Biochemist: The target is a DUF1697 domain-containing protein from Methanobacterium, possibly just one domain of it, and the binder is a 65-residue minibinder.

Target sequence: MTTYISMVRGINVGSKRIKMADLRDIYTFLGFKPVKTYIQSGNVIFKSNIDDPDELGQRIAQKIFETYNYHVEIVIRTMEELKTVVQSCPFGNKEVEYLHVTFLSAIPGGDRVRSIDMENINGIKSTEEFKLLSKEIYLYLPEGYGRTKLNNNFFEKKLGLNATTRNWKTVNKLLEIAESL

Starting binder: QEFSENSLIVYRKEEIEKFLKKRGPEFELRKDKNGKPYFVIRGMSVDQLQDLIEQIEEQFGYYFI

The two are predicted to dock like this:
Amino acid sequence: MTTYISMVRGINVGSKRIKMADLRDIYTFLGFKPVKTYIQSGNVIFKSNIDDPDELGQRIAQKIFETYNYHVEIVIRTMEELKTVVQSCPFGNKEVEYLHVTFLSAIPGGDRVRSIDMENINGIKSTEEFKLLSKEIYLYLPEGYGRTKLNNNFFEKKLGLNATTRNWKTVNKLLEIAESL
Amino acid sequence: QEFSENSLIVYRKEEIEKFLKKRGPEFELRKDKNGKPYFVIRGMSVDQLQDLIEQIEEQFGYYFI
């Protein structure tokens, strides 16, 4: 039985409203238990015997669509993958309040990775840094996420993948919950 | 209460108001059906509003309407 973290994009912001108890009930209905949520942002930690994260994501997204008529993007990690994400952060000398992680739906193609590395910075502030490692982009944003061009849409266009971003405090809290589940 | 796309609704508290003023998003003060004041925050993408709500919940333990 594997411990998973699912990150549902854009829940409880604007029109896509889901109560956390009802969201947990969706996961329980699908056989994904025990289950726990963290804050109201679609962060759900659960266990399953299913080994295929794409199948898990498809089942969750389909049930949300059937229940609410919402189309949602979902990114999934194992607890071990999230542990590696925390351990691999290249910004150990930066203030943690300025750190974010963008989680990608898959490993991007090498040509797209080279493109993003070569295409530094049109409109990116000189104080901002990012580093793509595997399926994650680490962000250092000293002026905040609310004003950055280094958002999900930017990376999705460059990489051709779905993207979901969480702040560093949330990432570490999700790992803590997963380790104690 | 109706929610438009790209909006975030937060009950008014002094500490949250100071946080919002420091960060600089535009927000509007309204009252709910029971007269309880709340902020409506706009002018950001859904993803940016999601990050803002995570920061608010993590720092203050607040909840939405």
């Amino acid at each position: 039985m594997t411990t998973y973290i699912s990150m549902v994009r854009g829940i409880n912001v604007g029109s896509k409203r889901i109560k956390m108890a009802d969201l947990r009930d969706i996961y329980t209905f699908l056989g994904f238990k025990p289950v726990k949520t963290y804050i109201q942002s679609g962060n759900v930690i659960f266990k399953s015997n299913i080994d295929d994260p794409d199948e898990l994501g498809q089942r969750i997204a389909q049930k949300i669509f059937e229940t609410y008529n919402y189309h949602v993007e979902i990114v999934i990690r194992t607890m071990e993958e999230l542990k590696t994400v925390v351990q691999s952060c290249p910004f150990g000398n930066k203030e943690v309040e300025y750190l974010h992680v963008t989680f990608l739906s898959a490993i991007p193609g090498g040509d797209r990775v080279r493109s993003i590395d070569m295409e530094n910075i049109n409109g990116i502030k000189s104080t901002e840094e990012f580093k793509l490692l595997s399926k994650e982009i680490y962000l250092y944003l000293p002026e905040g996420y609310g004003r950055t061009k280094l958002n999900n849409n930017f990376f999705e266009k460059k990489l051709g993948l779905n993207a979901t971003t969480r702040n560093w405090k949330t990432v570490n809290k999700l790992l803590e919950i997963a380790e104690s589940l | 209460q109706e929610f438009s796309e790209n909006s975030l609704i937060v009950y008014r508290k002094e500490e949250i108001e100071k946080f919002l003023k420091k960060r600089g998003p535009e927000f509007e003060l309204r009252k709910d059906k029971n007269g309880k004041p709340y902020f409506v925050i706009r002018g950001m993408s859904v993803d940016q509003l999601q990050d803002l709500i995570e920061q608010i919940e993590e720092q203050f333990g607040y909840y939405f309407i």

What does the site look like?

Structural biologist: It is mostly target loops, around R9 to R17, I39 to S41 and Y145 to N151, with strand residues such as H100, R166 and N167 and helical ones such as K169 and T170. The binder presents its second helix to this surface. All structures and binding effects here are computed predictions, with no experimental measurements behind them.

Biochemist: Take that design as the parent sequence. What do E57Q and E58F do?

Structural biologist: The mutant is predicted to bind more weakly. On the second helix, E58 hydrogen-bonds to target Y38, N167 and T170, whereas phenylalanine only rests against target K169. Q57 also loses a hydrogen bond to target Q40, and the binder shifts. Unsatisfied polar partners may explain the drop.

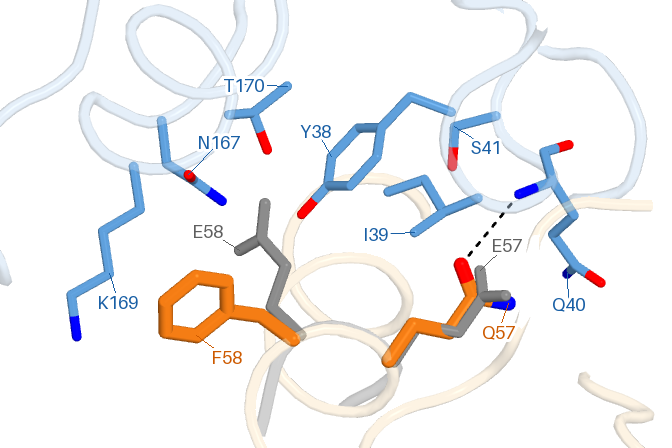
E58F and E57Q near target Y38, Q40, N167 and T170, with old side chains gray, new ones orange and target residues blue. Each close-up shows one of several predicted models, with close polar atoms joined by dashes; the description keeps to bonds found in a majority of the models.

Biochemist: What about F3Y, S4Y, L49M and D51A?

Structural biologist: Predicted binding is much weaker, with no reliable placement of the binder. In the parent, L49 lies against target V13, and D51 hydrogen-bonds to target H100, which alanine cannot do. The loop mutations at 3 and 4 could also contribute.

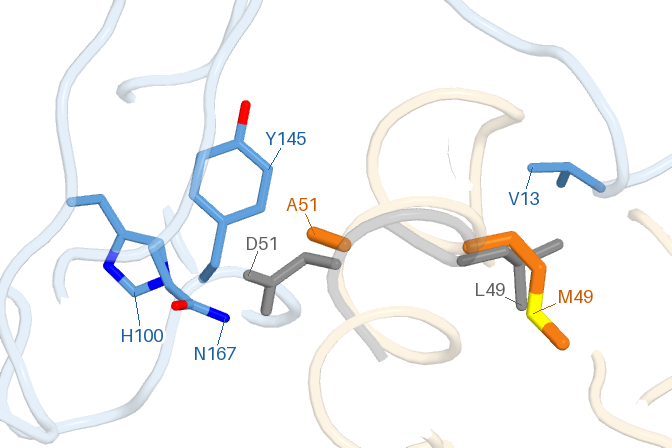
D51A and L49M beside target V13, H100 and Y145.

Biochemist: And L8K with Q48A?

Structural biologist: Predicted binding is reduced, and the pose is uncertain. L8, in a strand, has no consistent target contact. Q48 hydrogen-bonds to the backbone of target Y145 and G146, so removing its amide is a plausible cost.

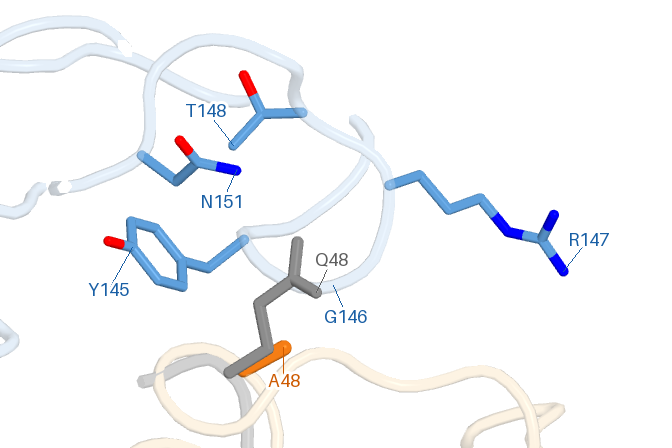
Q48A next to target Y145, G146 and T148.

Biochemist: How do E58Q and Y62N fare?

Structural biologist: This mutant is predicted to bind more tightly and becomes the parent sequence. Q58 keeps hydrogen bonds to target N167 and T170 and adds contact with target I39. An amide both donates and accepts hydrogen bonds, which may suit this polar patch. Loop residue 62 goes from grazing target Q40 to no consistent contact, and the credit cannot be divided.

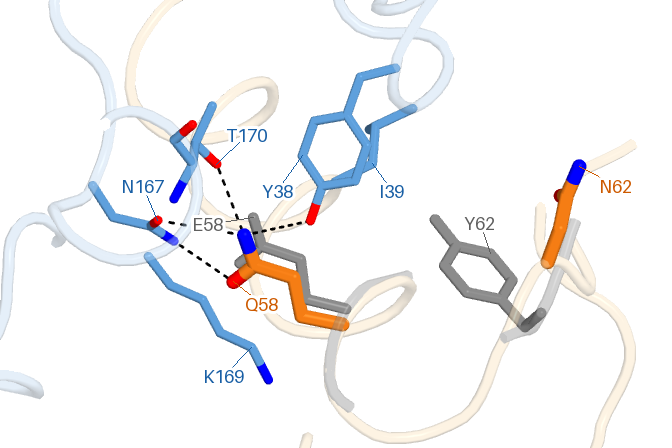
E58Q and Y62N with target I39, N167, K169 and T170.

Biochemist: From that parent, what happens with F3L, Q55H, Q58L and F64I?

Structural biologist: Predicted binding falls sharply. L58 still meets target I39 but cannot hydrogen-bond to target N167 or T170. H55 gains contact with target N167, while L3 and I64 make less contact than the phenylalanines did. Losing the amide at 58 is a likely contributor.

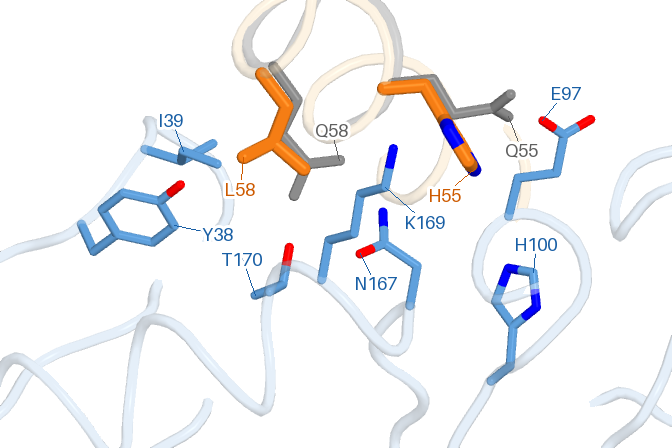
Q58L and Q55H near target I39, N167 and T170.

Biochemist: What do Q50I and Q58E give?

Structural biologist: Weaker predicted binding. Q50, midway along the second helix, hydrogen-bonds to the backbone of target V8, G10 and S41; isoleucine offers only nonpolar contact with target S41 and R166. The restored E58 touches target K169 without recovering its original hydrogen bonds. Both positions lose polar contacts.

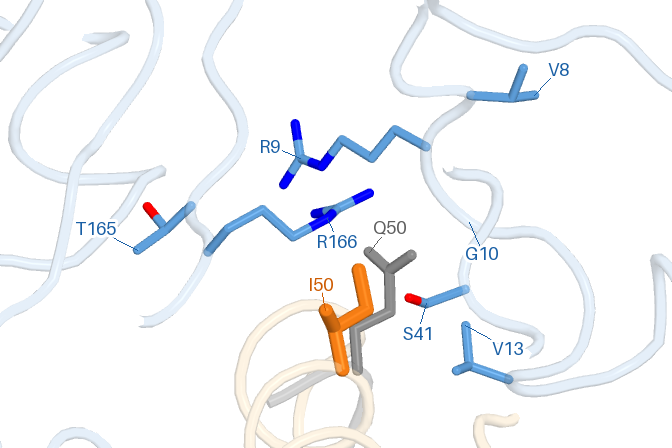
Q50I among target V8, G10, S41 and R166.

Biochemist: Consider F3Y, N6Q, D51S and Q58R.

Structural biologist: The mutant is predicted to bind far more weakly, and its position on the target is unresolved. Serine may be too short to replace D51 at target H100, and arginine would bring positive charge near target K169. Both explanations are tentative.

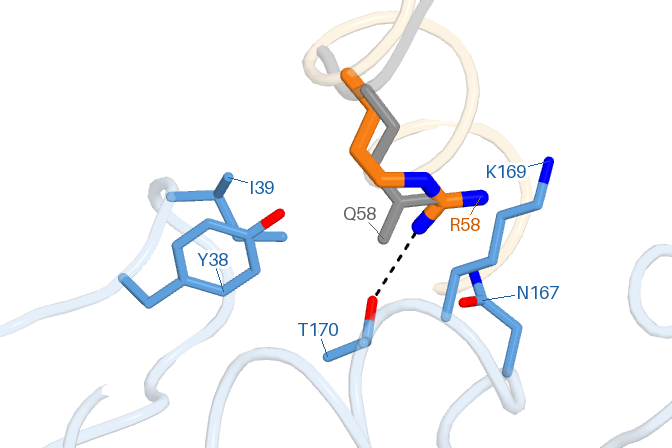
Q58R beside target N167, K169 and T170.

Biochemist: What is the effect of V46E and D47G?

Structural biologist: Predicted binding is essentially unchanged, so the parent stays. Near the start of the second helix, G47 loses aspartate's salt bridge to target R9 and hydrogen bond to target N152. E46 gives up valine's contact with target V13 but forms its own bridge to that arginine, perhaps compensating.

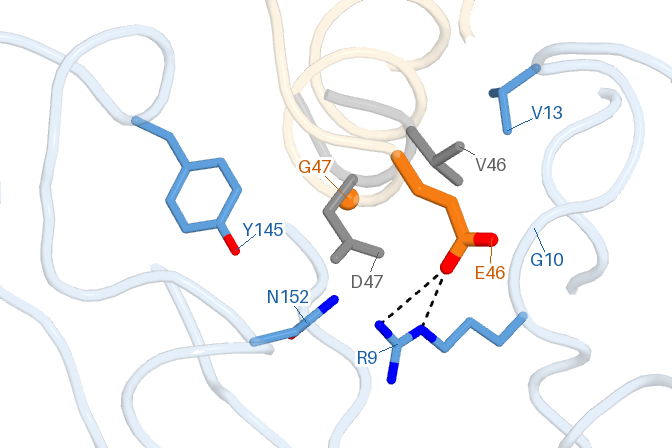
V46E and D47G near target R9, V13 and N152.

Biochemist: And L8S, V46W, I53K and E54Y together?

Structural biologist: Predicted binding is greatly reduced, with no dependable model of the complex. The parent's E54 forms a salt bridge with target R166 and hydrogen bonds with target N167 and T170. Tyrosine lacks that charge. Bulk at 46, or a lysine where I53 met target V13, could also matter.

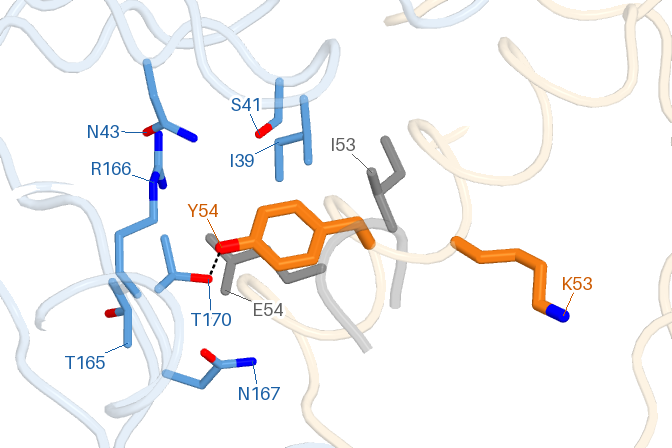
E54Y and I53K with target I39, R166, N167 and T170.

Biochemist: How about S7G, L49E, D51S and E54F?

Structural biologist: Predicted binding is again much weaker, and the pose cannot be trusted. These mutations remove the acids facing target H100 and R166 and put a charge where L49 met hydrophobic target V13. Glycine may also loosen the loop whose backbone bonds to that valine.

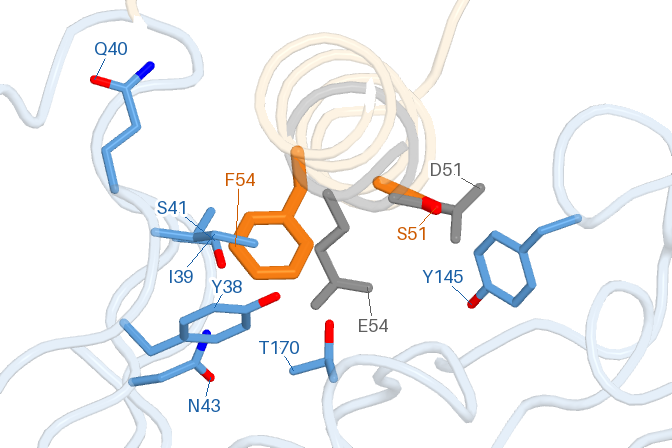
E54F and D51S, overlaid on the parent's pose, near target S41, N43, Y145 and T170.

Biochemist: What do V46A and L49H do?

Structural biologist: The mutant is predicted to bind much more weakly. A46 only brushes target V13, where valine sat against both it and target G10. H49 still reaches target V13 but is more polar than leucine, and binder S7 and I53 lose their contacts there. Poorer hydrophobic cover of that valine is a reasonable inference.

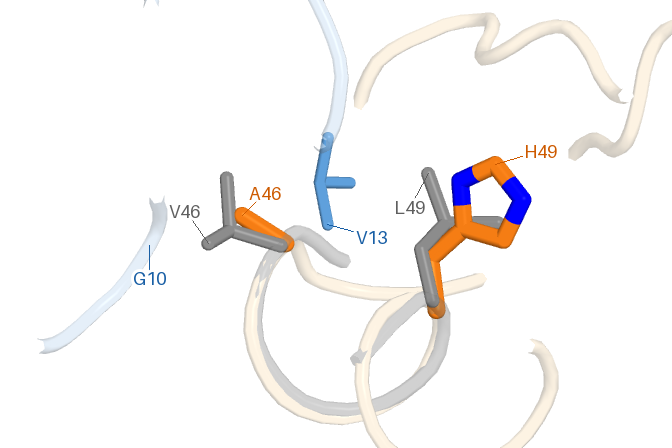
V46A and L49H beside target G10 and V13.

Biochemist: And Q50F with Q58H?

Structural biologist: Predicted binding is reduced by a wide margin. F50 touches more of the target, including R9, I11 and V13, but forfeits glutamine's hydrogen bonds to the backbone. H58 bonds to target Y38 instead of N167 and T170. Broader contact apparently does not replace those polar pairings.

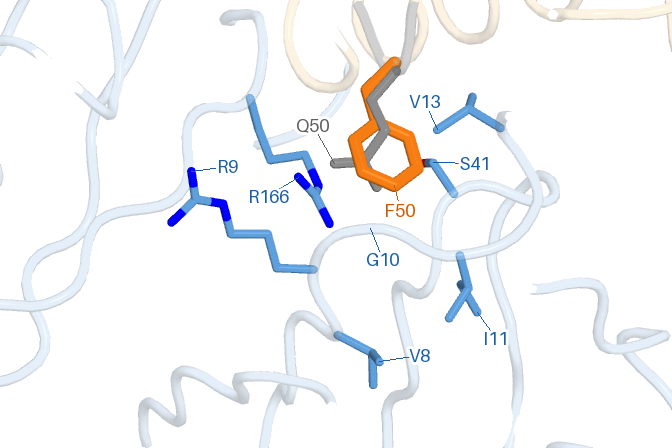
Q50F among target R9, G10, I11, V13 and S41.

Biochemist: What about Q50N and E57T?

Structural biologist: Predicted binding stays about level, and the parent is kept. The shorter N50 loses the backbone bonds but hydrogen-bonds to target S41, while T57 meets target I39 as glutamate did. Retaining an amide may be why this differs from isoleucine or phenylalanine at 50.

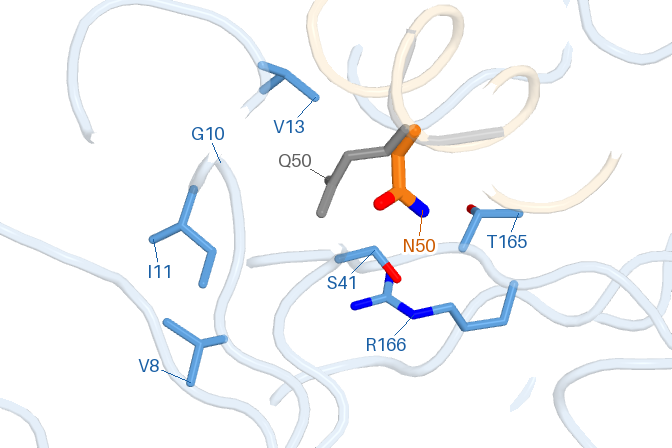
Q50N near target V8, G10 and S41.

Biochemist: How do R23Y, V46M, I53Q and E57T come out?

Structural biologist: Predicted binding is improved, and all four enter the parent sequence. On the first helix, Y23 settles against target G146, where arginine only skimmed target R147. M46 trades contact with target V13 for R9. Q53 leaves target V13 to hydrogen-bond with target Q40 and the N12 backbone, and T57 also bonds to that glutamine. These polar links may help, though no mutation is isolated.

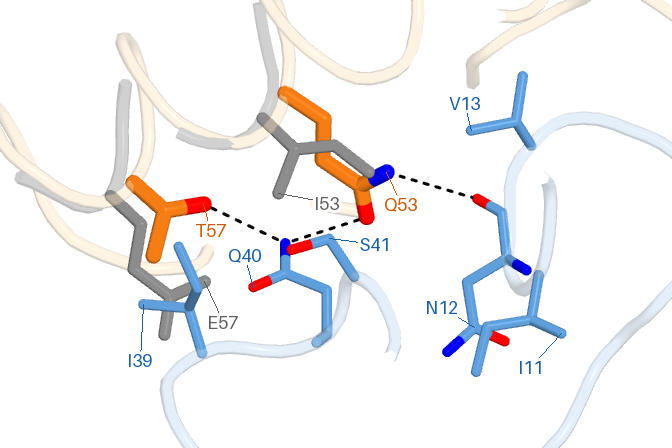
I53Q and E57T with target N12, V13, I39 and Q40.

Biochemist: On that parent, what do D47S and T57E do?

Structural biologist: Predicted binding is about the same, so neither is adopted. S47 loses the salt bridge to target R9 but hydrogen-bonds to target Y145 and the N152 backbone. E57 keeps contact with target I39 and bonds to the backbone of target Q40. Both positions seem to have alternative polar partners.

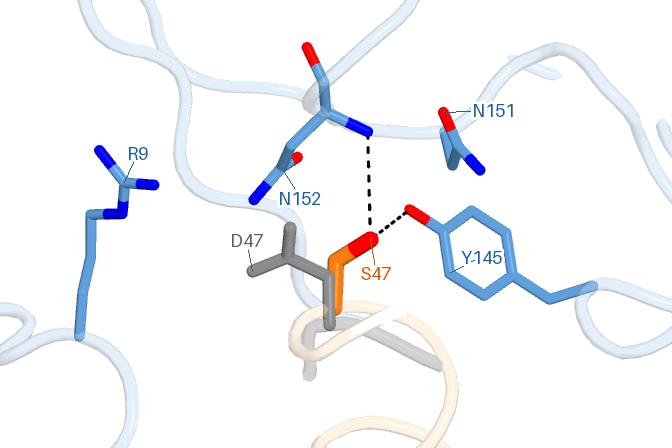
D47S beside target R9, Y145 and N152.

Biochemist: And Y23L with N62S?

Structural biologist: This mutant is predicted to bind more weakly. L23 makes a backbone hydrogen bond to target R147 but loses the ring's contact with target G146. In this parent N62 hydrogen-bonds to target Q40; serine scarcely reaches it, and T57 loses its bond there too. Either mutation could be responsible.

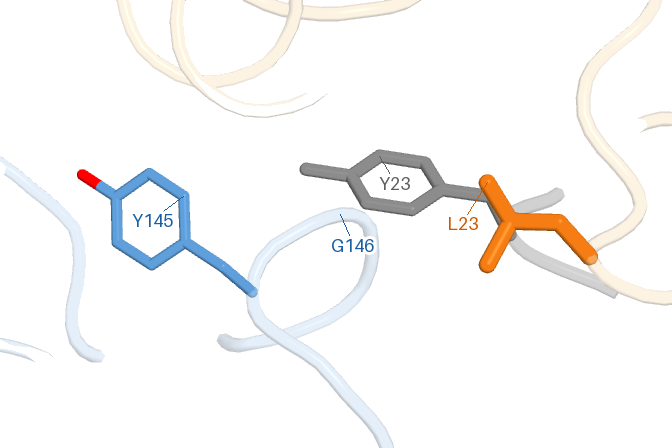
Y23L near target Y145 and G146.

Biochemist: What happens with S4Q, E5A, D47E and Q55L?

Structural biologist: Predicted binding is far weaker, with no credible pose. Binder residues 4, 5 and 55 hardly contact the target in the parent. E47 keeps the charge that pairs with target R9, and its extra length might fit poorly, but the contacts do not settle the cause.

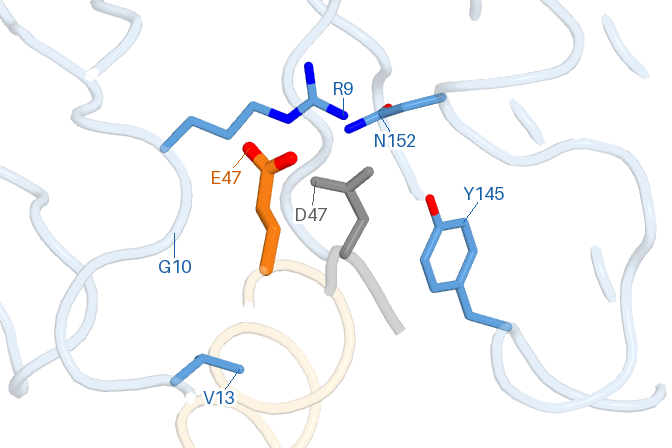
D47E, overlaid on the parent's pose, near target R9, Y145 and N152.

Biochemist: And S7Q with F64I?

Structural biologist: Predicted binding drops steeply. Q7 keeps serine's backbone hydrogen bond to target G14, and I64 loses only a glancing contact with target Q40. Binder F3, L8 and M46 lose contacts with the target's R9 to G14 loop, but these modest changes do not readily explain so large an effect.

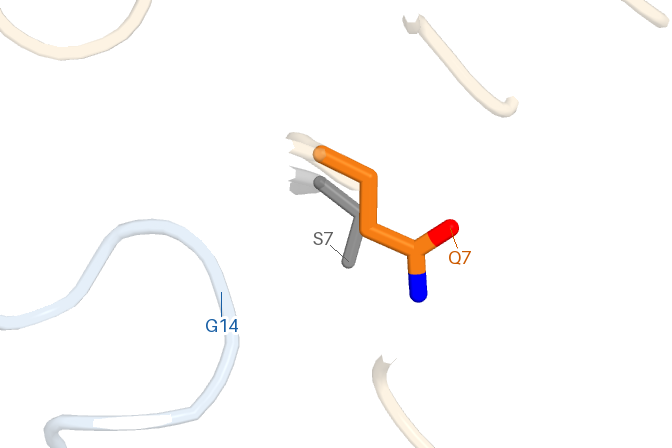
S7Q beside target G14.

Biochemist: Which design is best overall?

Structural biologist: The one carrying R23Y, V46M, I53Q, E57T, E58Q and Y62N. It is predicted to bind much more tightly than the start, with a confidently modelled interface.

Final binder: QEFSENSLIVYRKEEIEKFLKKYGPEFELRKDKNGKPYFVIRGMSMDQLQDLQEQITQQFGNYFI

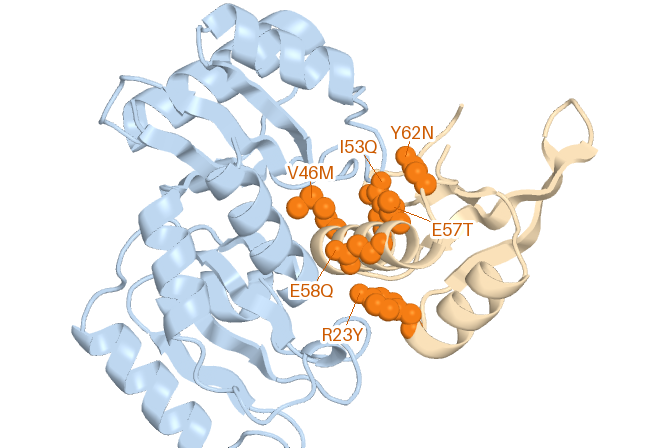
The final complex, with the target pale blue, the binder pale orange and side chains that differ from the start as orange spheres.

Biochemist: So what does this target want from a binder?

Structural biologist: The predictions favor a largely polar face on the second helix, though every mutant combines mutations, so individual preferences are inferences. Binder amides suit position 48 against the target's Y145 to T148 backbone, 50 near target G10 and S41, and 58 at target N167 and T170. Acids suit 51 at target H100 and 54 at target R166. Polar Q53, T57 and N62 gather around target Q40.

Nonpolar contact comes from binder L49 on target V13, M46 by target R9 and G10, and Y23 on target G146. Positions 47 and 57 appear more forgiving, and glutamate at 46 is tolerated alongside glycine at 47.

The predictions argue against nonpolar or aromatic replacements at 50, 54 and 58, arginine at 58, shortening 48 or 51, and polar residues at 49. They also favor leaving S7 and F64 alone, even though their visible contacts are modest.